How does an antibody grip a surface that is both strongly acidic and, in patches, greasy? Carboxylates favor positive partners, while exposed aromatic and aliphatic side chains favor a close nonpolar cover, and the antibody's loops must supply both at once. That is the problem posed by this largely helical site on the TnpV protein from Micromonosporaceae.

The target sequence is: MNQYGSQAKRYWQKNLPRQYGQIEDPVAFFGEMGEAMAEQIDELSRQIAGPDQPGEGYLGKLGRLQMARVEAETEVMRELLPQPEDAQQVEGDPAA

The starting binder is an antibody Fv with a heavy and a light chain: VH: QVQLVQSGAEVKKPGASVKLSCKASGFIFTLKRMSWVRQAPGQGLEWMGEIRFRFGITNYAQKFQGRVTITADTSTSTAYMELSSLRSEDTAVYYCARAVLFVFSVKRFGLVYFYLSWGQGTLVTVSS VL: DIQMTQSPSSLSASVGDKVTITCHASQGSPYYFAWYQQKPGKAPKPLIYAPSVPQSGVPSRFSGGGSGADYTLTISSLQPEDFATYYCQQRKKGSHTFGQGTKVEIK

Co-folded model of the target and the binder:
Amino acid sequence: MNQYGSQAKRYWQKNLPRQYGQIEDPVAFFGEMGEAMAEQIDELSRQIAGPDQPGEGYLGKLGRLQMARVEAETEVMRELLPQPEDAQQVEGDPAA
Amino acid sequence: QVQLVQSGAEVKKPGASVKLSCKASGFIFTLKRMSWVRQAPGQGLEWMGEIRFRFGITNYAQKFQGRVTITADTSTSTAYMELSSLRSEDTAVYYCARAVLFVFSVKRFGLVYFYLSWGQGTLVTVSS
Amino acid sequence: DIQMTQSPSSLSASVGDKVTITCHASQGSPYYFAWYQQKPGKAPKPLIYAPSVPQSGVPSRFSGGGSGADYTLTISSLQPEDFATYYCQQRKKGSHTFGQGTKVEIK
């Protein structure tokens, strides 16, 4: 289980304890979720970072890549982790 | 449900550009991703690209890189697709489709990434 | 690049027949996998996702399965409204690919 699967597991334990208790195999469940998150974060971070910039130094590039990763992690977590306030605003929720 | 309404049919000459629109209605503030998919007469579905509305970030199929531009206007909940340097083989029905991504089950992990809502399609005819 | 190959490309069947369509992905991603139904002159409709879960309102005669790189769509008892073209679709590493389609025709 990667770091994203572990974060998702803690989020479900804290915010969705009833639903967490219904999971038959938590290791497989959050392992698969963590892999899906990692794939999307890698894809989105490359897109946010963009191509190498002219005149950019080593530390400048490293900072840009790290900021892109943080933004990607935030967005993917927001997409995949359930948010109670959005439930009434999602029409025809396939996850229900 | 989100409904997608596309702009009307277009007739273009080779070398021209076309810009199509796709307006979302219904519960639209959750609209995160939109794709454009085309279908030439008698042919299968061909994915052209997608856009993430929050970032304006696009991802294009390699075949269309350099000719396609996908944009979005979040204030009007409208996505656009522009295809330049048109050729006769670009004659097709062009669809917009709303992609959804979510966890659908609590007993066993299930993740959905598919096109839940499709526009009605826009015929673009490219002829001399 | 991910390639999606459906089998068969077309088939003829009678009402009441069991129909099985397969889809092979060059690299599998079962949780980003889906099936669509398309009738002539209409937009595709979502049918099955993940790869065994029916979309809301899909009749129980439709079922999906598979894992890794190989997926199936089964129609247990074909009905007149099921004559259509069926597409598989996968997303992996930002790439979206449709199979070439399977046309199901009345015999």
């Amino acid at each position: 289980m990667n770091q994203y699967g572990s974060q998702a597991k803690r989020y479900w334990q804290k915010n969705l304890p009833r639903q967490y208790g219904q999971i038959e195999d938590p290791v497989a469940f959050f392992g698969e979720m963590g892999e899906a998150m990692a794939e999307q974060i890698d894809e989105l971070s490359r897109q946010i970072a963009g191509p190498d910039q002219p005149g950019e130094g080593y530390l400048g590039k490293l900072g840009r890549l790290q900021m892109a990763r943080v933004e990607a992690e935030t967005e993917v977590m927001r997409e995949l982790l359930p948010q109670p306030e959005d439930a009434q605003q999602v029409e025809g929720d396939p996850a229900a | 449900q989100v409904q997608l309404v596309q702009s009307g049919a277009e007739v273009k000459k080779p070398g021209a550009s076309v810009k199509l629109s796709c307006k979302a209605s219904g519960f639209i503030f959750t609209l995160k991703r939109m794709s454009w998919v085309r279908q030439a007469p008698g042919q299968g579905l061909e994915w052209m690209g997608e856009i993430r509305f929050r970032f304006g970030i696009t991802n294009y199929a390699q075949k269309f890189q350099g000719r396609v531009t996908i944009t979005a206007d979040t204030s009007t909940s409208t996505a656009y697709m522009e295809l330049s340097s048109l050729r006769s083989e670009d004659t097709a029905v062009y669809y917009c489709a709303r992609a959804v991504l979510f966890v659908f089950s609590v007993k066993r992990f299930g993740l959905v990434y598919f096109y839940l809502s499709w526009g009605q399609g826009t015929l673009v005819t490219v002829s001399s | 690049d991910i390639q999606m190959t459906q089998s068969p490309s077309s088939l003829s069947a009678s009402v009441g027949d069991k129909v099985t369509i397969t889809c092979h992905a060059s690299q599998g991603s079962p949780y980003y996998f889906a099936w669509y139904q398309q009738k002539p002159g209409k937009a595709p409709k979502p049918l099955i996702y993940a790869p065994s879960v029916p979309q809301s309102g899909v009749p129980s005669r439709f079922s999906g399965g598979g894992s890794g790189a190989d997926y199936t769509l089964t129609i247990s008892s074909l009905q007149p409204e099921d004559f259509a073209t069926y597409y598989c679709q996968q997303r992996k590493k930002g790439s979206h690919t449709f199979g070439q389609g399977t046309k199901v025709e009345i015999k």

Residues are numbered sequentially along each chain, not by an antibody numbering scheme. Every structure and binding outcome here is a computational prediction rather than a measurement. Each trial mutates the current lead, initially the starting design, and is compared with it.

In CDR-H3, heavy R108 grazes target F29, and heavy F109 packs against target F29, E32 and M33. Do R108V and F109W together help or hurt? They hurt predicted binding, and no reliable pose emerges. Tryptophan may be too bulky, or the lost charge may matter, but the pair cannot be separated.

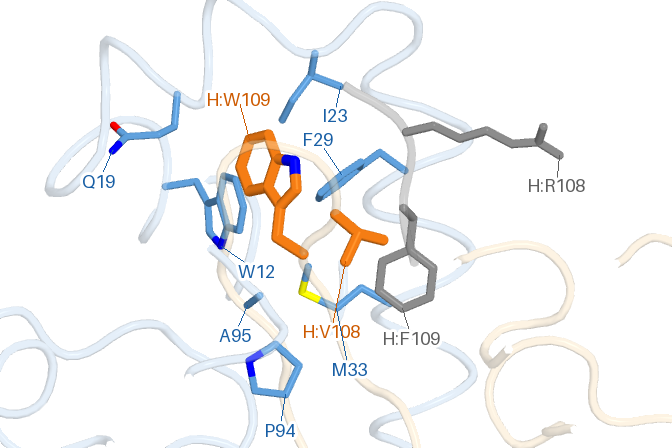
Heavy R108V and F109W laid onto the earlier pose near target F29 and M33, with old side chains gray, new ones orange and target residues blue. Each close-up shows one of several predicted models, with close polar atoms joined by dashes; some don't hold up in repeat predictions, and the text doesn't count them.

Heavy L111, also in CDR-H3, rests against target L80. Would L111F leave the antibody binding any differently? Yes, more weakly, according to the prediction. The complex cannot be placed with confidence, so one can only infer that a rigid ring fits poorly where leucine sits.

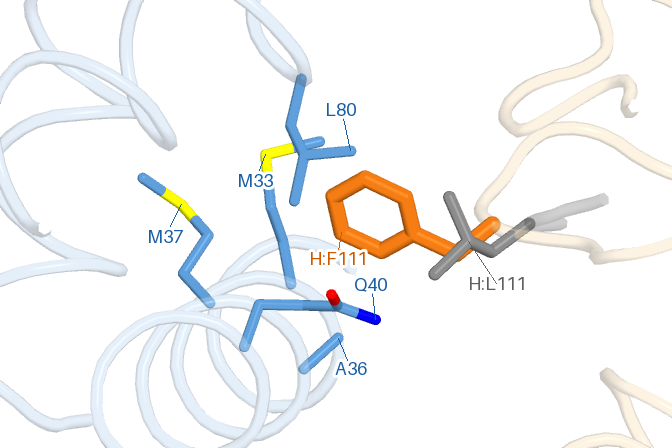
Heavy L111F with target M33, M37, Q40 and L80.

In the same loop, heavy F104 has no steady target contact, while heavy R108 grazes target F29. Where does a variant with F104S and R108K stand? Ahead in predicted binding, so it becomes the current lead. Both new residues brush target F29. Heavy S105 gains a hydrogen bond to target Q19 and heavy K32 packs against target R78, while heavy V106 leaves target Q22. Shedding an unused ring may let the loop settle differently, though neither mutation can be credited alone.

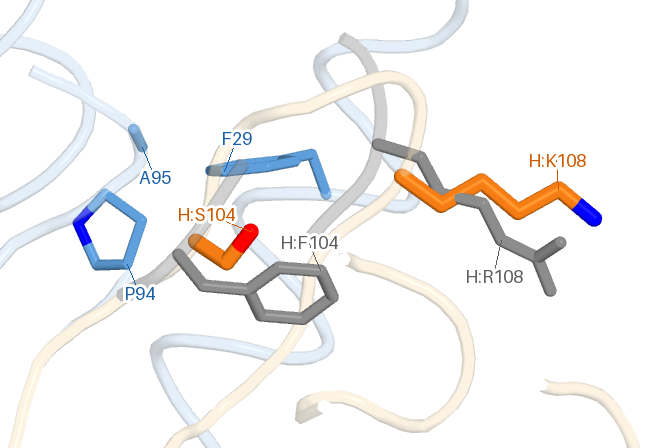
Heavy F104S and R108K with target F29, P94 and A95.

Heavy R54, in CDR-H2, forms a salt bridge with target E75 but lies near the like charge of target R78. Is binding impaired by R54K? Not at all; it is predicted to improve, and the mutation is kept. Lysine retains the bridge and is still near R78. Heavy K32, however, moves away from that arginine, and heavy V103 loses contact with target F29. Less crowding of positive charges may explain the gain.

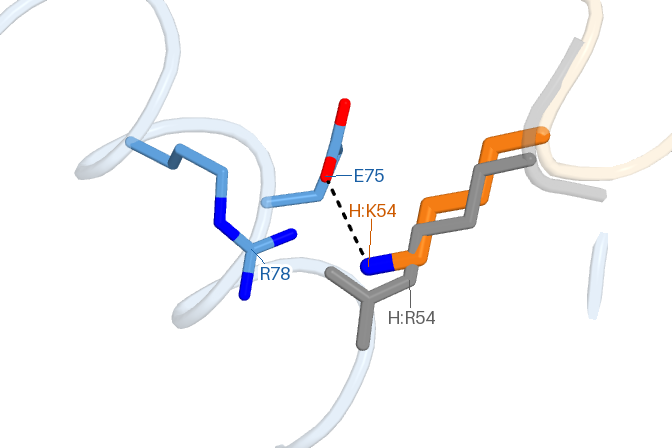
Heavy R54K with target E75 and R78.

Back in CDR-H3, heavy L101 packs against target E79 and L80, and heavy L116 against target A95. Do L101Y and L116A do anything to binding? Yes, they greatly weaken it in the model. The tyrosine keeps leucine's partners and adds a hydrogen bond to target Q40, but the alanine loses touch and the pose shifts. Heavy F102, V103 and S105 lose their contacts with target P94, L80 and Q19, respectively. Whichever mutation is responsible, one new hydrogen bond seems poor compensation.

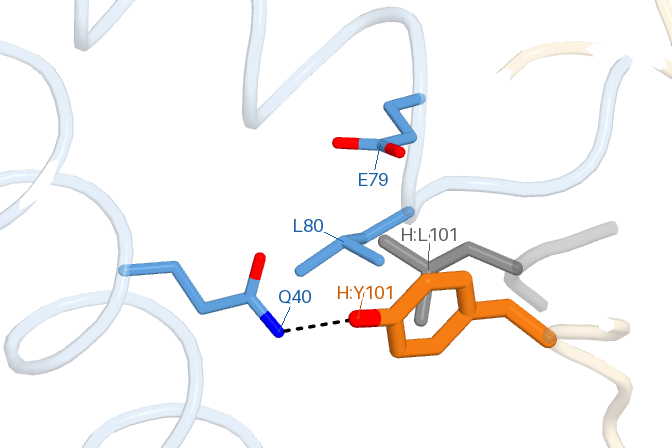
Heavy L101Y with target Q40, E79 and L80.

Heavy S105, in CDR-H3, packs against target W12 and F29 and hydrogen-bonds to target Q19. Does S105G help or hurt? It helps predicted binding and joins the current lead. Glycine only skims target F29, and light Y32 loses its hydrogen bond to target Q40, but heavy V106 returns to target Q22. The contacts alone do not explain the gain; perhaps glycine permits a more comfortable bend in the loop.

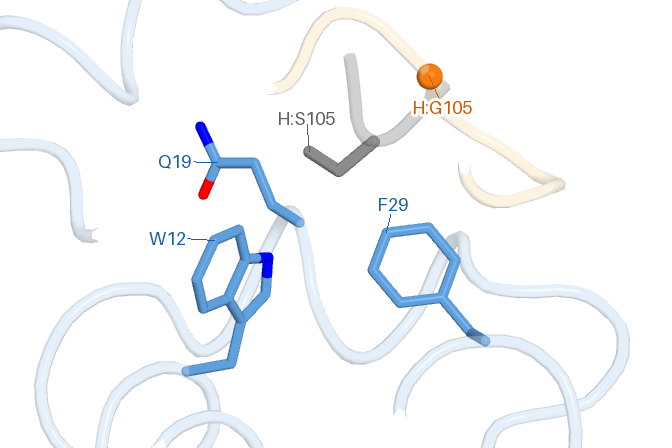
Heavy S105G with target W12, Q19 and F29.

Nearby, heavy K107 makes a backbone-to-backbone hydrogen bond with target E24. Would K107P change how the antibody binds? Yes, it is expected to bind more weakly. The hydrogen bond survives, but heavy V103 comes off target W12. Proline may restrict the loop, and it also removes a positive charge from an acidic neighborhood.

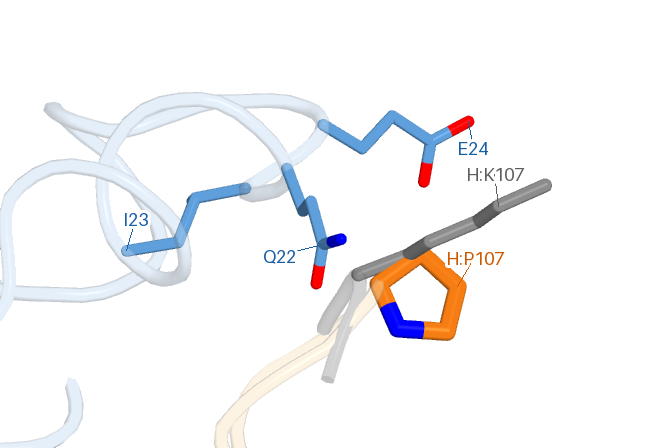
Heavy K107P with target Q22, I23 and E24.

Heavy I57, in CDR-H2, lies against target Q47 and I48, and light Y49, in the framework, against target P94. Where do heavy I57R and light Y49F together leave the design? Far behind the current lead in the prediction, with no dependable pose. Putting a charge against target I48 is a plausible cause, but the missing tyrosine hydroxyl cannot be ruled out.

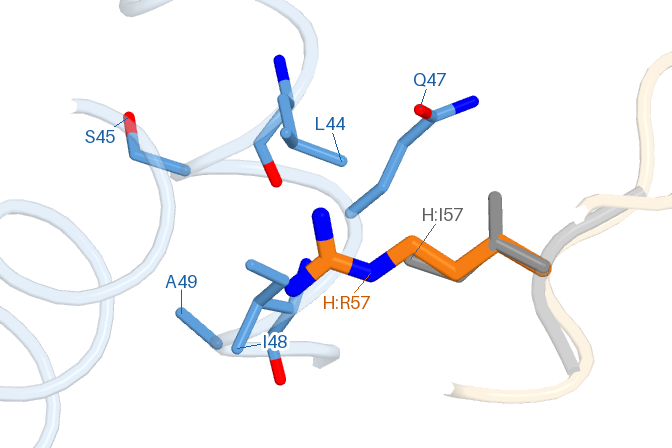
Heavy I57R laid onto the earlier pose, with target L44, Q47 and I48.

Heavy G105 in CDR-H3 only skims target F29. Is binding impaired by G105L? Yes, the model says it is. Leucine reaches target W12, but heavy V106 loses target Q22. Since glycine outperforms both serine and leucine, backbone freedom or small size probably matters more here than added contact.

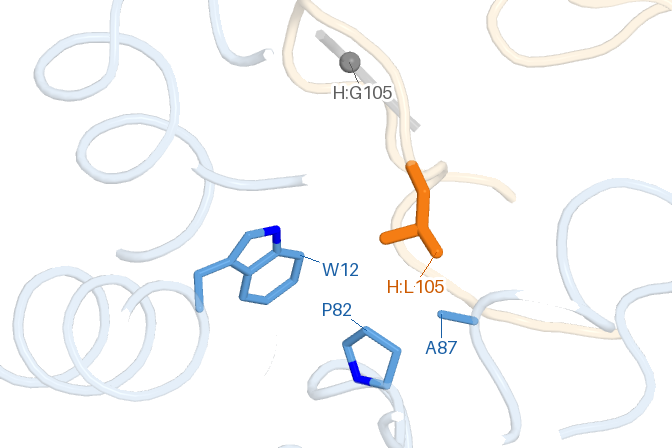
Heavy G105L, with the old binder laid onto the new pose and target W12, P82 and A87 drawn.

Light G94, in CDR-L3, makes no steady contact with the target. Does G94N do anything to binding? Yes, predicted binding weakens sharply. Asparagine just reaches target E43 and Q47, the pose shifts, and heavy R52 and V106 lose their salt bridge to target E75 and packing on target Q22, respectively. The glycine may be leaving room that the two proteins need to sit together.

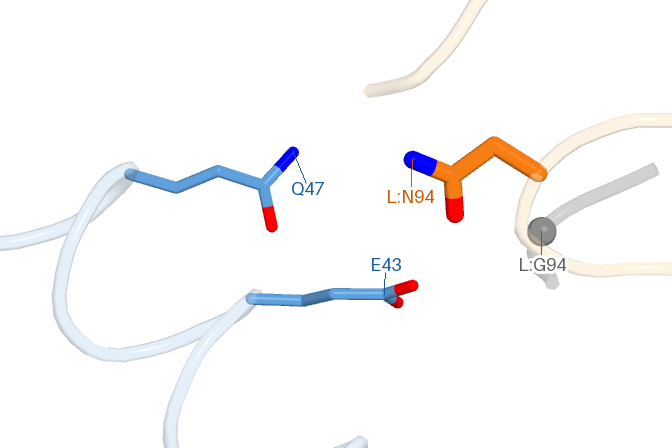
Light G94N with target E43 and Q47.

Heavy F109, in CDR-H3, now packs against target F29, E32, M33 and A36. Does F109Y help or hurt? It hurts badly in the prediction. Tyrosine only brushes target F29 and E32, and the links from heavy R52 to target E75 and heavy V106 to target Q22 disappear. This mostly nonpolar patch seems to have no place for a hydroxyl. A snug fit would also be consistent with the earlier tryptophan variant.

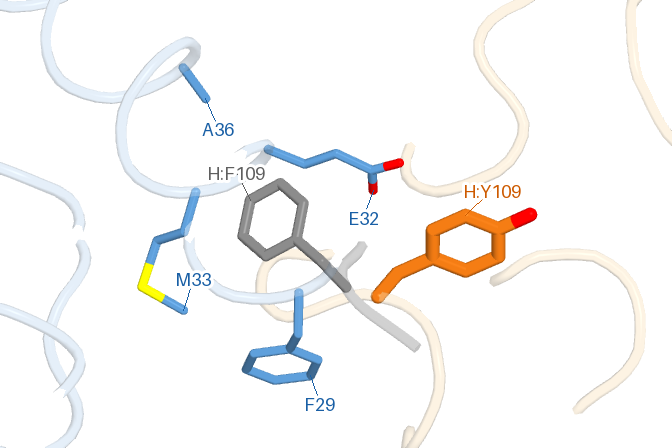
Heavy F109Y with target F29, E32, M33 and A36.

Heavy K32, in CDR-H1, has no steady target contact in the current lead. Would K32W make any difference? Yes, the antibody is predicted to bind much more weakly, and its placement becomes uncertain. Contacts do not explain this. Lysine may offer longer-range attraction to the acidic target, or tryptophan may disturb the neighboring loops.

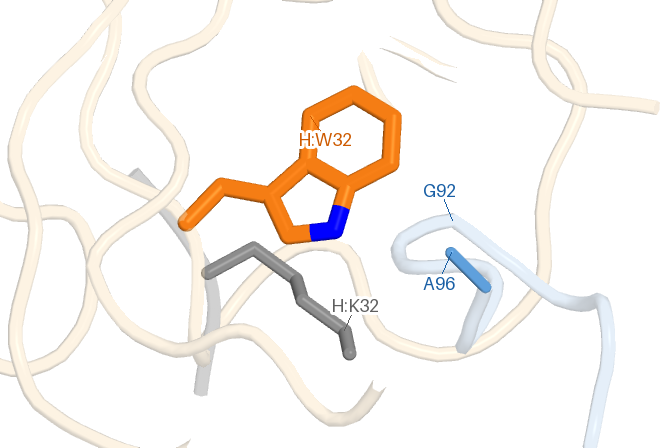
Heavy K32W with target G92 and A96.

In CDR-H3, heavy V106 packs against target Q22, while heavy F114 has no lasting target contact. Where does a variant with V106Y and F114I stand? Behind the current lead in modelled binding. Neither new residue holds the target, although light Y31 and Y32 gain hydrogen bonds to target E32 and Q40, respectively. Either the lost valine contact or altered support within the loop could be the cost.

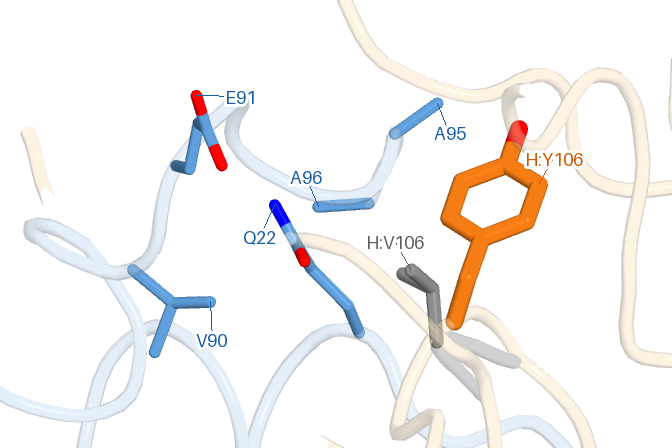
Heavy V106Y with target Q22, V90 and A95.

Heavy L111 still rests on target L80, and light Y49 on target P94. Is binding impaired by heavy L111V with light Y49I? Yes, severely, in the prediction. Valine keeps touching L80, but isoleucine lets go of P94. The pose shifts, taking heavy V103 off target W12 and M33 and heavy V106 off target Q22. Smaller side chains may leave the interface underfilled, though each mutation's share is unknown.

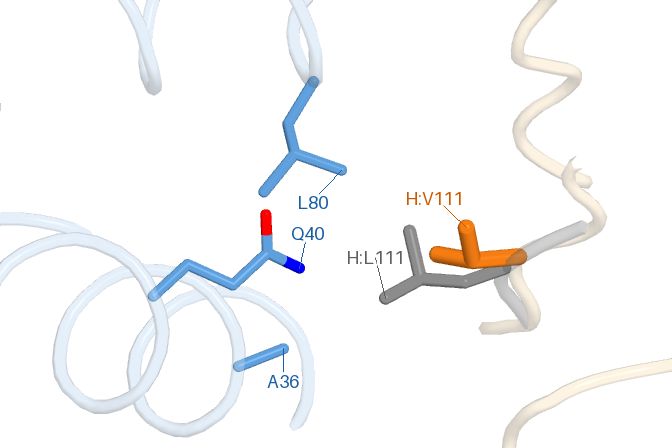
Heavy L111V with target A36, Q40 and L80.

Heavy V103, in CDR-H3, nestles against target W12, M33 and L80. Does V103R do anything to binding? Yes, it greatly weakens the computed interaction. The pose shifts and arginine merely grazes target V90. Heavy R33 and F102 gain contacts with target Q40 and P82, but heavy R52, V106 and F109 lose target E75, Q22 and M33, respectively. Even on an acidic target, a long charged side chain appears unsuited to a greasy hollow.

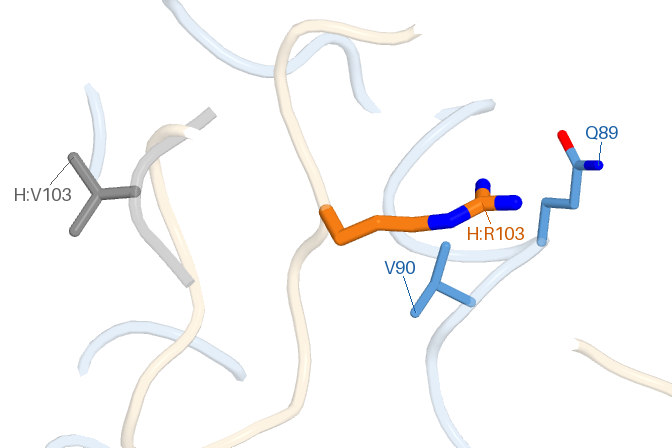
Heavy V103R, with the old binder laid onto the new pose and target Q89 and V90 drawn.

Heavy R33, in CDR-H1, forms a salt bridge with target E79. Does R33I help or hurt? It hurts predicted binding greatly, leaving no trustworthy pose. Isoleucine cannot pair with a carboxylate, which is the likely reason.

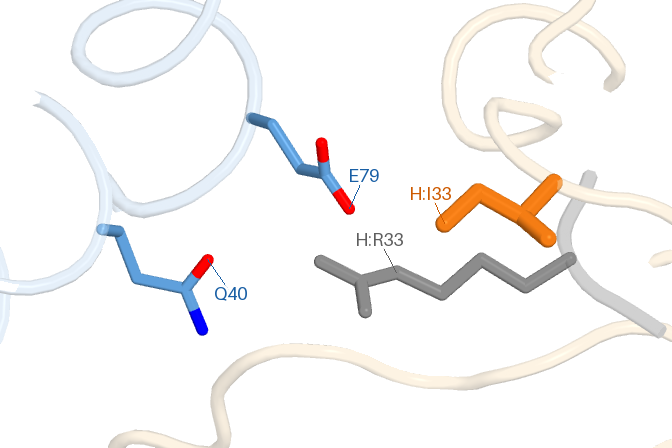
Heavy R33I with target Q40 and E79.

Would heavy R33S, putting a small polar residue in place of that same bridge to target E79, bind differently from the current lead? Yes, far more weakly in the prediction, again without a reliable pose. Neither a greasy nor a polar replacement serves, which suggests that arginine's charge and reach are what count.

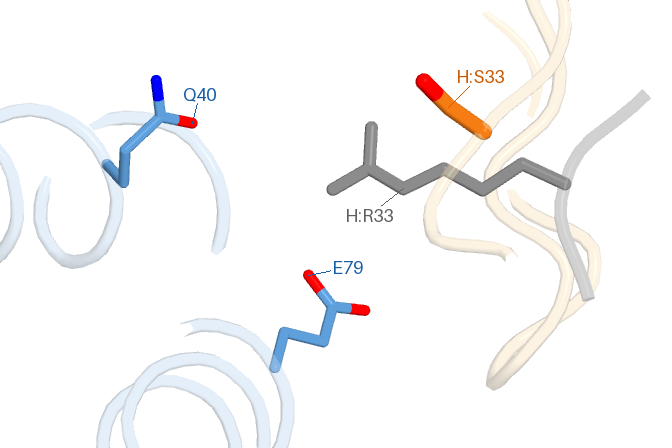
Heavy R33S with target Q40 and E79.

The best design overall carries heavy R54K, F104S, S105G and R108K. It has a confidently modelled interface and is predicted to bind far better than the start.

Its sequence is: VH: QVQLVQSGAEVKKPGASVKLSCKASGFIFTLKRMSWVRQAPGQGLEWMGEIRFKFGITNYAQKFQGRVTITADTSTSTAYMELSSLRSEDTAVYYCARAVLFVSGVKKFGLVYFYLSWGQGTLVTVSS VL: DIQMTQSPSSLSASVGDKVTITCHASQGSPYYFAWYQQKPGKAPKPLIYAPSVPQSGVPSRFSGGGSGADYTLTISSLQPEDFATYYCQQRKKGSHTFGQGTKVEIK

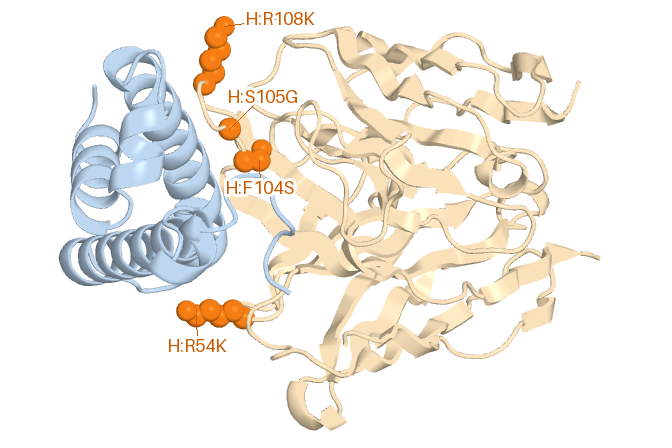
The final complex, with the target pale blue, the binder pale orange and side chains that differ from the start as orange spheres.

What, then, does this target want? The predictions favor positive side chains facing its E75 and E79: arginine at heavy 33, the untested heavy R52 bridging both, and lysine at heavy 54, beside target R78. For the nonpolar surface around target W12, F29, M33 and L80, they favor compact heavy V103, an unhydroxylated ring at heavy F109, and leucines at heavy 101 and 111. Heavy F55 and I57 cover target I48, heavy F102 and light Y49 meet target P94, and heavy V106 and the backbone of heavy K107 hold target Q22 and E24. Several of these supporting residues are changed only in pairs or not at all, so their requirements are less certain.

The predictions also favor glycine at heavy 105 and light 94, and keeping lysine at heavy 32 and 107. They argue against charges or hydroxyls in the greasy patch, extra bulk in snug positions, removing the arginine at heavy 33, and accepting a new contact that unseats existing ones.